Mutating a nanobody against an Elizabethkingia lipocalin

The target is a lipocalin family protein from Elizabethkingia anophelis.

Target sequence: MTGTWKIVKTEIVSGKDKQKVLETKIPNDCEKKSTFEYTADGKYNILQYDYFNGACNIDEQSSISYTYNSTTKKLTIKYSEAEVYEANVEQLTKNKLQALGEYDGDYDKDGTKDYERIYLER

Starting nanobody, numbered sequentially rather than by an antibody scheme: QVQLVESGGGLVQAGGSLRLSCAASGIFFLIQSFAWYRQDPGKQRALVARISRSGIIKYDDSVKGRFTISRDNAKNTVHLQMNSLKPEDTAVYYCNARTSIDYDEYWGQGTQVTVSS

Structure prediction before any mutation:
Amino acid sequence: MTGTWKIVKTEIVSGKDKQKVLETKIPNDCEKKSTFEYTADGKYNILQYDYFNGACNIDEQSSISYTYNSTTKKLTIKYSEAEVYEANVEQLTKNKLQALGEYDGDYDKDGTKDYERIYLER
Amino acid sequence: QVQLVESGGGLVQAGGSLRLSCAASGIFFLIQSFAWYRQDPGKQRALVARISRSGIIKYDDSVKGRFTISRDNAKNTVHLQMNSLKPEDTAVYYCNARTSIDYDEYWGQGTQVTVSS
């Protein structure tokens, strides 16, 4: 898992089956510059870009803690004591990372929390 | 879905102050940035200030030194302290939130700020 990754797409998937794609999002030219680094000493380094008044600028730059259990495939990112993101790593190769995590909402309004599938490459 | 509710708008005399507040609710996990936009009649919404989770702040030049954006990550709230208000600051102000991974965008309904001379 260690190394620097870029998001190539994100899918919102139904919480009922974790397969039905509700929406697909592709990074724009500015967002494509963003990097997400996992280090051997347990740091998750975020460098994100977004447009501000038509110019592409750094929107976030931070270093936070992560853990990855290769037996359970559980990725845990600790933004704070109260804000912990968890994902299941579905694929991890030399140059591909695919993870399924909680989505912030109920996109199809079925009473079940949806998921996001994040595709990263290096 | 993230829901945003603004408060703190109103009528104030030039030179006065207002503090806008916005509370985010719902199932939200990764709000990357909060922002305040303004909308003048007949114009598109214009960015006033943005603050990232780690505290990177950007201001439109017209408000630098007069407005201060702040956020409380534990409460999922953002504020805009508006000092030295001018009649030109009169507008509807909107709270905006964007997520950290896919940059989904959410808007409040807006709050009117009116600055009388």
């Amino acid at each position: 898992m260690t190394g620097t990754w870029k998001i190539v797409k994100t899918e919102i998937v139904s919480g009922k089956d974790k397969q039905k794609v509700l929406e697909t999002k592709i990074p724009n030219d500015c967002e494509k510059k963003s990097t997400f680094e996992y280090t051997a000493d347990g740091k998750y380094n975020i460098l994100q870009y977004d447009y501000f008044n038509g110019a592409c600028n750094i929107d976030e730059q931070s270093s936070i803690s992560y853990t990855y259990n290769s037996t359970t495939k559980k990725l845990t990112i600790k933004y704070s004591e109260a804000e912990v993101y968890e994902a299941n790593v579905e694929q991890l190769t030399k140059n591909k990372l695919q993870a399924l995590g909680e989505y912030d909402g109920d996109y199809d309004k079925d009473g079940t929390k949806d998921y996001e599938r994040i595709y990263l490459e290096r | 879905q993230v829901q945003l509710v603004e408060s703190g708008g109103g009528l104030v005399q030039a030179g006065g102050s207002l503090r806008l507040s916005c509370a985010a609710s719902g199932i939200f996990f990764l709000i990357q940035s909060f922002a305040w936009y303004r909308q003048d009649p007949g114009k598109q919404r214009a960015l006033v200030a943005r603050i990232s989770r780690s505290g990177i702040i950007k201001y439109d030049d017209s408000v630098k030194g007069r407005f201060t954006i702040s956020r409380d990550n534990a409460k999922n709230t953002v504020h805009l302290q508006m000092n030295s208000l001018k009649p030109e600051d009169t507008a509807v102000y909107y709270c905006n939130a964007r997520t950290s991974i896919d940059y989904d965008e959410y808007w409040g309904q807006g709050t009117q700020v009116t600055v009388s001379s």

All structures and binding effects here are computed, not measured, and may be mistaken.

Q: What do F28Y, F29Q and D104P do to the starting nanobody?

A: They are predicted to impair binding greatly. In CDR1, F29 lies against target E83, V84 and Y85, whereas Q29 hydrogen-bonds to target E102, D104 and E116. Y28 gains contact with target D104 and K113, and the pose shifts. In CDR3, proline removes a salt bridge to target K25. The starting design remains the running best.

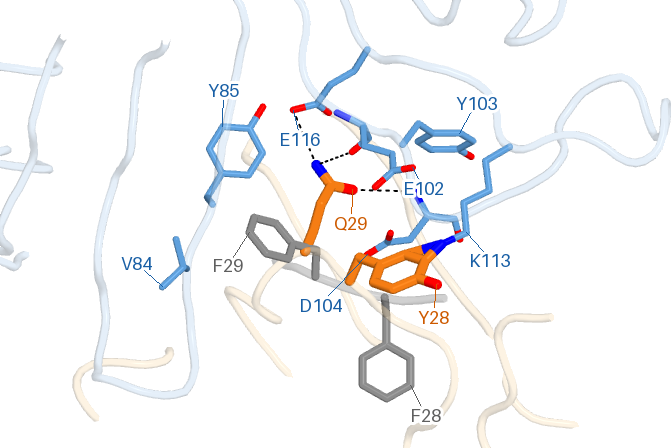
F29Q and F28Y near target Y85, D104 and E116, with old side chains gray, new ones orange and target residues blue. Only one of the repeated predictions is pictured each time, with dashes for its possible hydrogen bonds; the text follows the consensus of the predictions, so the two can differ.

Q: How do L30I, Y59R and D104G fare?

A: They come out behind in the prediction. Binder position 30 trades target Y85 for Y79 and E83, and glycine gives up the salt bridge to target K25. Position 59 only grazes target F52 either way, but binder R50 loses its contacts with target Y51 and F52.

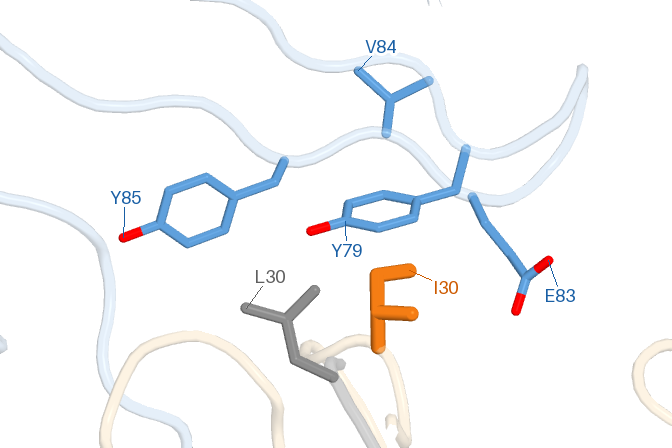
L30I beside target Y79, E83 and Y85.

Q: What about R50I and S52T, both in CDR2?

A: They are expected to hurt badly. Binder R50 forms a salt bridge with target D59, while S52 hydrogen-bonds to target E60 and the D59 backbone. The variant cannot be placed reliably, so disruption of this polar network is only an inference.

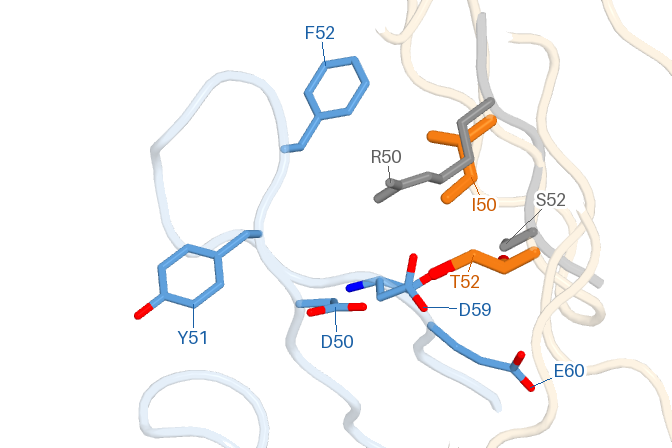
R50I and S52T near target F52, D59 and E60.

Q: What happens with I31R and R53G?

A: The pair is predicted to improve binding. Binder I31 has no stable partner, but R31 lies against target Y79 and Y85 and forms a salt bridge with E116. Arginine plausibly suits this spot because its long side chain can cover aromatic rings while reaching an acid. G53 gives up a salt bridge to target E83 and gains a backbone hydrogen bond to E60. Neither mutation is tested alone, and both join the running best.

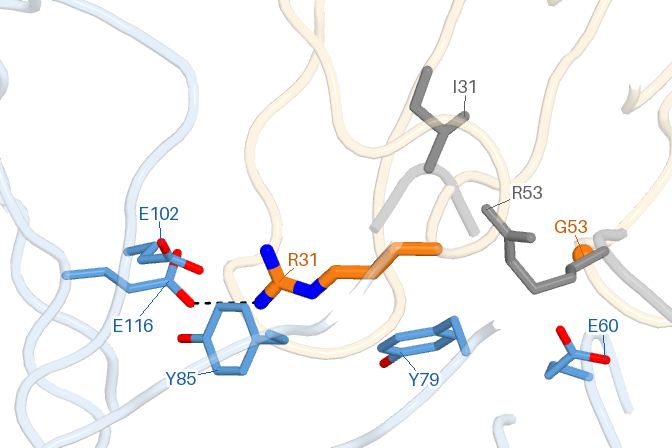
I31R and R53G near target E60, Y79, Y85 and E116, with the old binder laid onto the new pose.

Q: On that background, what do F28L, S100G and D104A do?

A: Predicted binding is about unchanged, so they are not kept. L28 retains the phenylalanine's packing against target E83 and Y85, and G100 hydrogen-bonds through its backbone to target Q48. A104 loses the salt bridge to target K25, suggesting that this bridge is dispensable or compensated here.

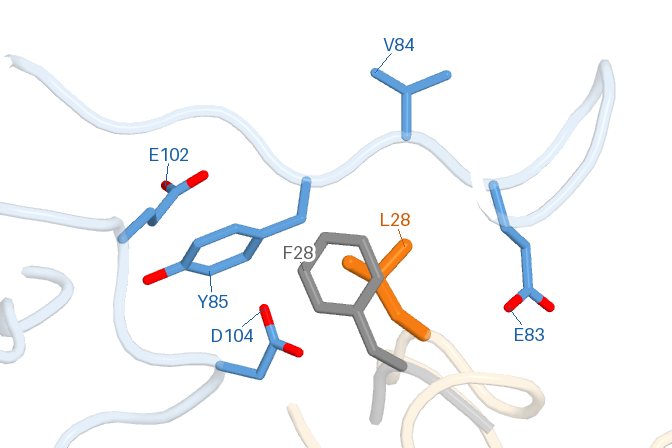
F28L beside target E83, V84 and Y85.

Q: How do G26Y, D102S and Y106F compare with the running best?

A: They come out roughly level in the prediction and are set aside. Y26 and F106 turn glancing contacts into packing against target D104 and Y103, respectively. S102 removes a negative charge near target E116, without a net gain for the trio.

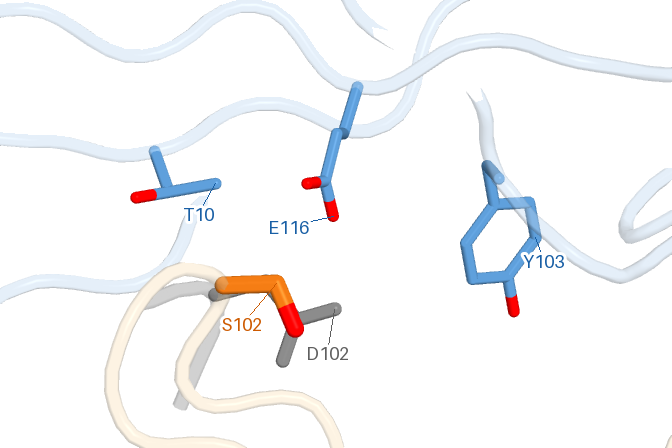
D102S near target T10 and E116.

Q: What is the effect of K58V and D104W?

A: They are expected to hurt. V58 still touches target F52 but loses lysine's hydrogen bond to the target I58 backbone. W104 replaces the salt bridge to target K25 with broad packing that includes T10, I12 and E23. Binder I101 also loses its hydrogen bond to target T10, so the bulky ring may be displacing the loop.

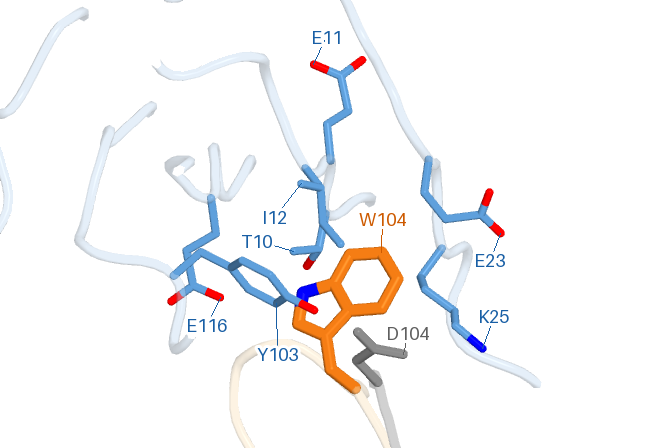
D104W among target T10, I12, E23 and K25.

Q: And F29D, R98V and Y106Q?

A: These fall far behind in the prediction, with no trustworthy pose to explain why. Valine cannot reproduce binder R98's salt bridge to target D50, and D29 would put a negative charge near target E83. Either might contribute, while binder Y106 has little contact to lose.

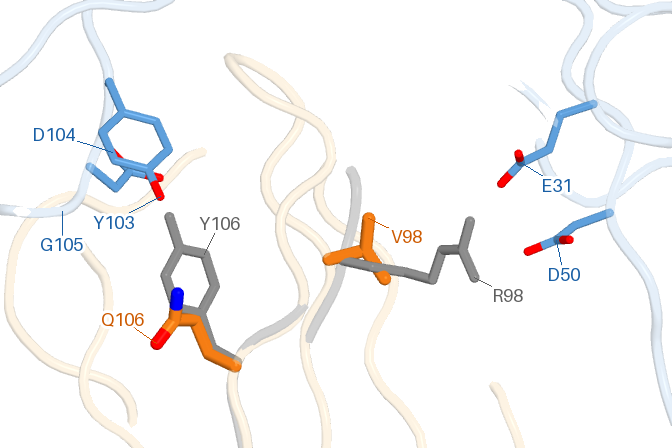
R98V and Y106Q near target D50 and Y103, with the variant laid onto the earlier design's pose.

Q: What follows from F28T, F29K and G53N?

A: They are predicted to impair binding severely. T28 loses the ring's broad packing across target E83, V84 and Y85. K29 forms a salt bridge with target E116 while binder R31 loses its own, so the lysine may merely take over a partner. N53 keeps the backbone bond to target E60.

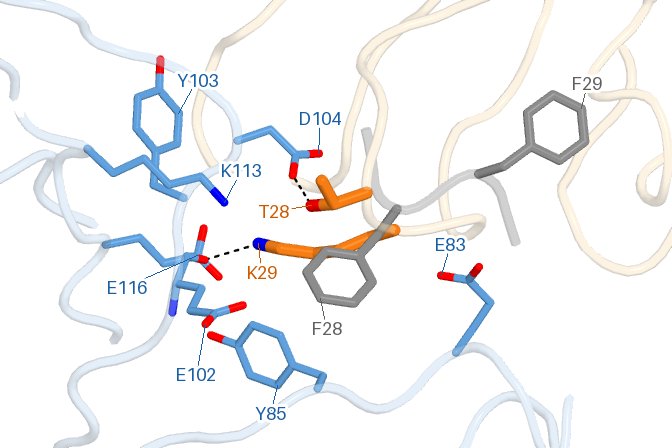
F28T and F29K near target Y85, D104 and E116.

Q: Where do F28L, R98Y and D104G land?

A: They are expected to make little difference and are not carried forward. L28 again packs against target E83 and Y85. Y98 exchanges the salt bridge to target D50 for a hydrogen bond to D59, and G104 drops the bridge to target K25. Neither bridge appears essential in this combination.

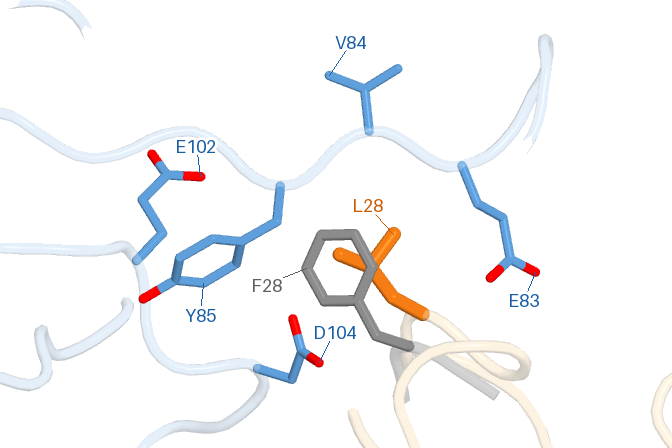
F28L with target E83, Y85 and D104.

Q: What do R50I, G53E and Y106F bring?

A: They come out behind in the prediction. I50 preserves packing against target F52 but loses arginine's bonds to Y51 and D59. E53 sets an acid beside target E60, while F106 rests against target Y103. A poorer charge match with the acidic surface facing CDR2 is a likely cause.

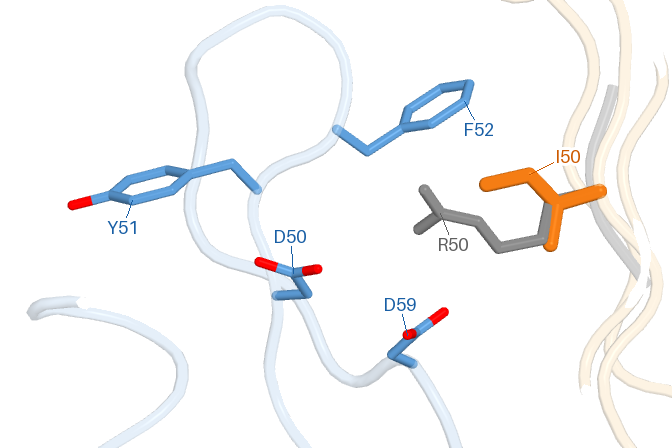
R50I beside target Y51, F52 and D59.

Q: How does the design respond to S52R and Y106R?

A: The pair is expected to hurt greatly. R52 gains a salt bridge to target D59 but loses serine's hydrogen bond to E60, and neighboring binder G53 loses its bond to E60 too. R106 stays peripheral. Fit may matter more than complementary charge at position 52.

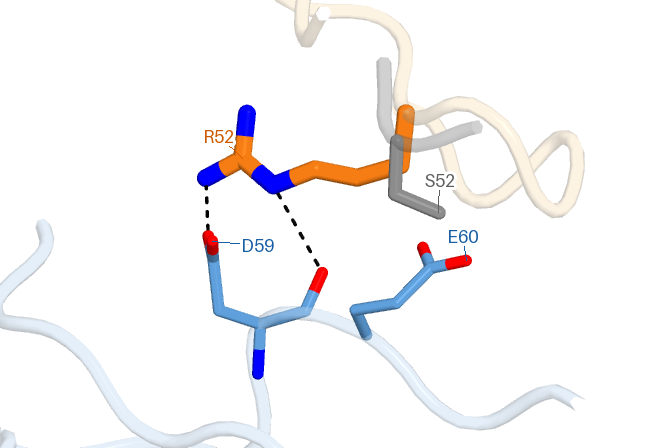
S52R beside target D59 and E60.

Q: What about F28L, T99D and Y103G?

A: The prediction is roughly a tie, and the running best stands. L28 still meets target E83 and Y85, and position 99 has no stable contact either way. G103 loses the tyrosine's packing against target I7, P27 and E31; the contacts do not clearly explain why this is tolerated.

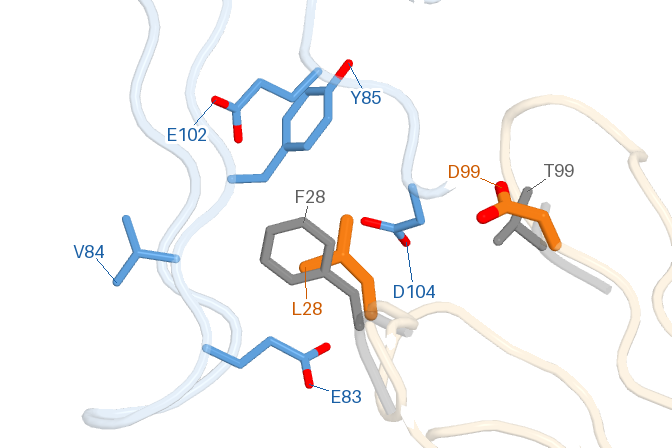
F28L and T99D, shown with target E83, Y85 and D104.

Q: How do S52N and Y59A turn out?

A: They are predicted to impair binding sharply. N52 still hydrogen-bonds to target E60, and position 59 remains at the fringe of target F52. However, binder R50 loses contact with target Y51 and F52, hinting at an indirect disturbance of CDR2 by either mutation.

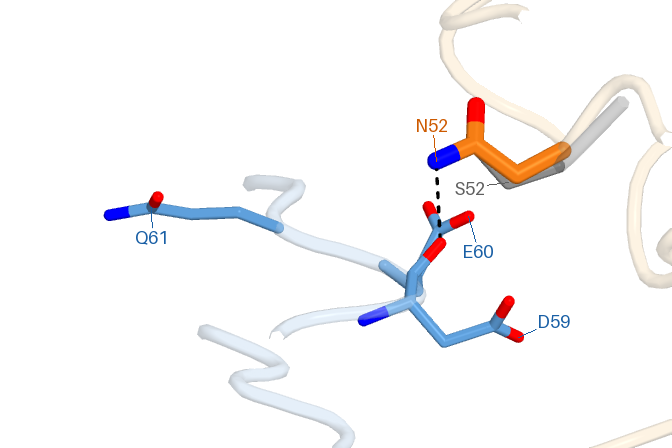
S52N beside target D59, E60 and Q61.

Q: What comes of F29P, L30I and I101T?

A: They finish far behind in the prediction. Binder positions 29 and 30 both lose backbone hydrogen bonds to target E83; proline has no backbone NH to donate. T101 gains a hydrogen bond to target E116 and keeps touching I118 but loses I7, perhaps a poor trade in a hydrophobic patch.

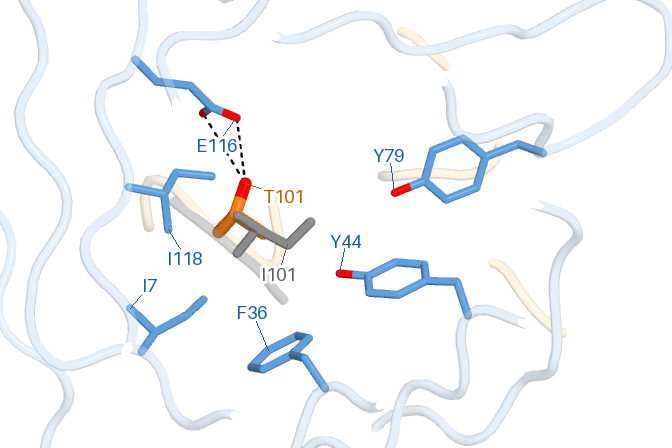
I101T among target I7, F36, E116 and I118.

Q: What if CDR2 takes S52R, G53S and S54D together?

A: This is expected to hurt badly. All three existing binder residues hydrogen-bond to target E60. No dependable pose emerges for the variant, but larger side chains could crowd this turn, and D54 could repel the target's glutamate.

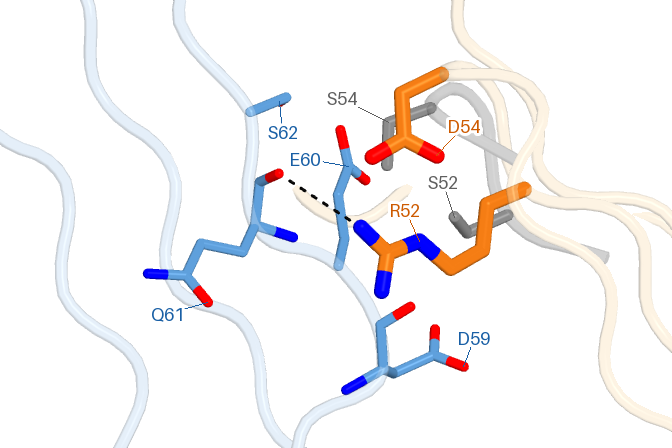
S52R and S54D near target D59, E60 and Q61.

Q: What do K58Y, S100G and D102N do?

A: They come out ahead in the prediction, and all three join the running best. Y58 loses a hydrogen bond but keeps packing against target F52, now with an aromatic ring. G100 makes a backbone hydrogen bond to target Q48. N102 replaces a like-charge encounter with target E116 with a hydrogen bond. That is appealing chemistry, though this trial cannot separate the three contributions.

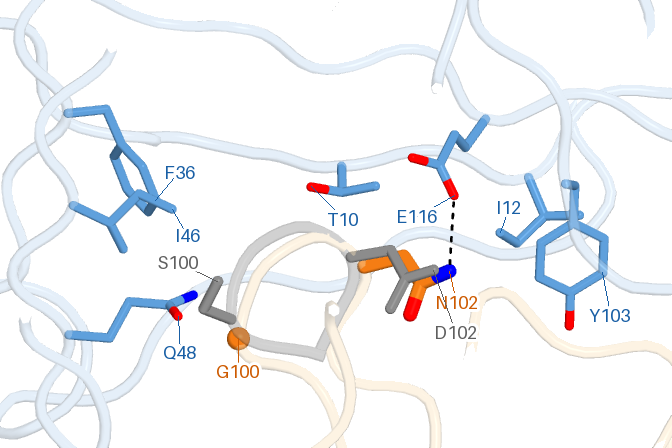
D102N and S100G near target Q48 and E116.

Q: How do S52Y, I101K and D104Q fare?

A: They are predicted to impair binding greatly, and the variant has no reliable placement. Tyrosine may be too large for serine's site beside target E60, and lysine would bring charge to where I101 packs against target F36 and I118. Glutamine cannot keep the salt bridge to target K25.

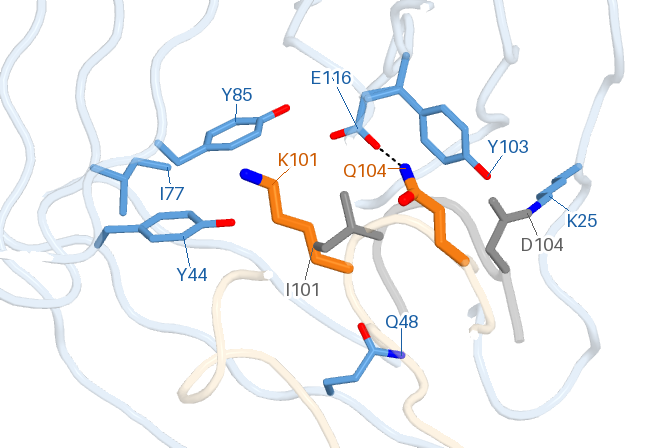
I101K and D104Q near target K25, Y44 and E116.

The best design overall carries I31R, R53G, K58Y, S100G and D102N. It comes out far ahead of the start in the prediction, with a confidently modelled interface.

Final sequence: QVQLVESGGGLVQAGGSLRLSCAASGIFFLRQSFAWYRQDPGKQRALVARISGSGIIYYDDSVKGRFTISRDNAKNTVHLQMNSLKPEDTAVYYCNARTGINYDEYWGQGTQVTVSS

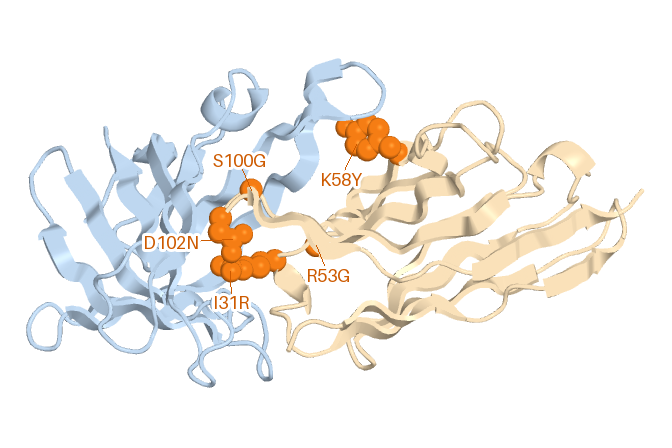
The final complex, with the target pale blue, the binder pale orange and the mutated side chains as orange spheres.

What does this target want from a binder? In CDR2, the predictions favor a compact S52, G53 and S54 turn that hydrogen-bonds to target E60, with R50 pairing with target D50 and D59, and Y58 against target F52. In CDR1, they favor phenylalanine or leucine at 28, F29 and L30 with their backbones bonded to target E83, and R31 reaching target E116. In CDR3, they favor hydrophobic I101 against target F36 and I118, flanked by small G100 and neutral, polar N102.

The predictions argue against enlarging binder S52, replacing F29 or R50, making position 101 polar, or placing acids beside target E60. Binder positions 98, 103 and 104 tolerate some substitutions despite their contacts. Because every trial combines mutations, these preferences are inferred from patterns rather than established one residue at a time.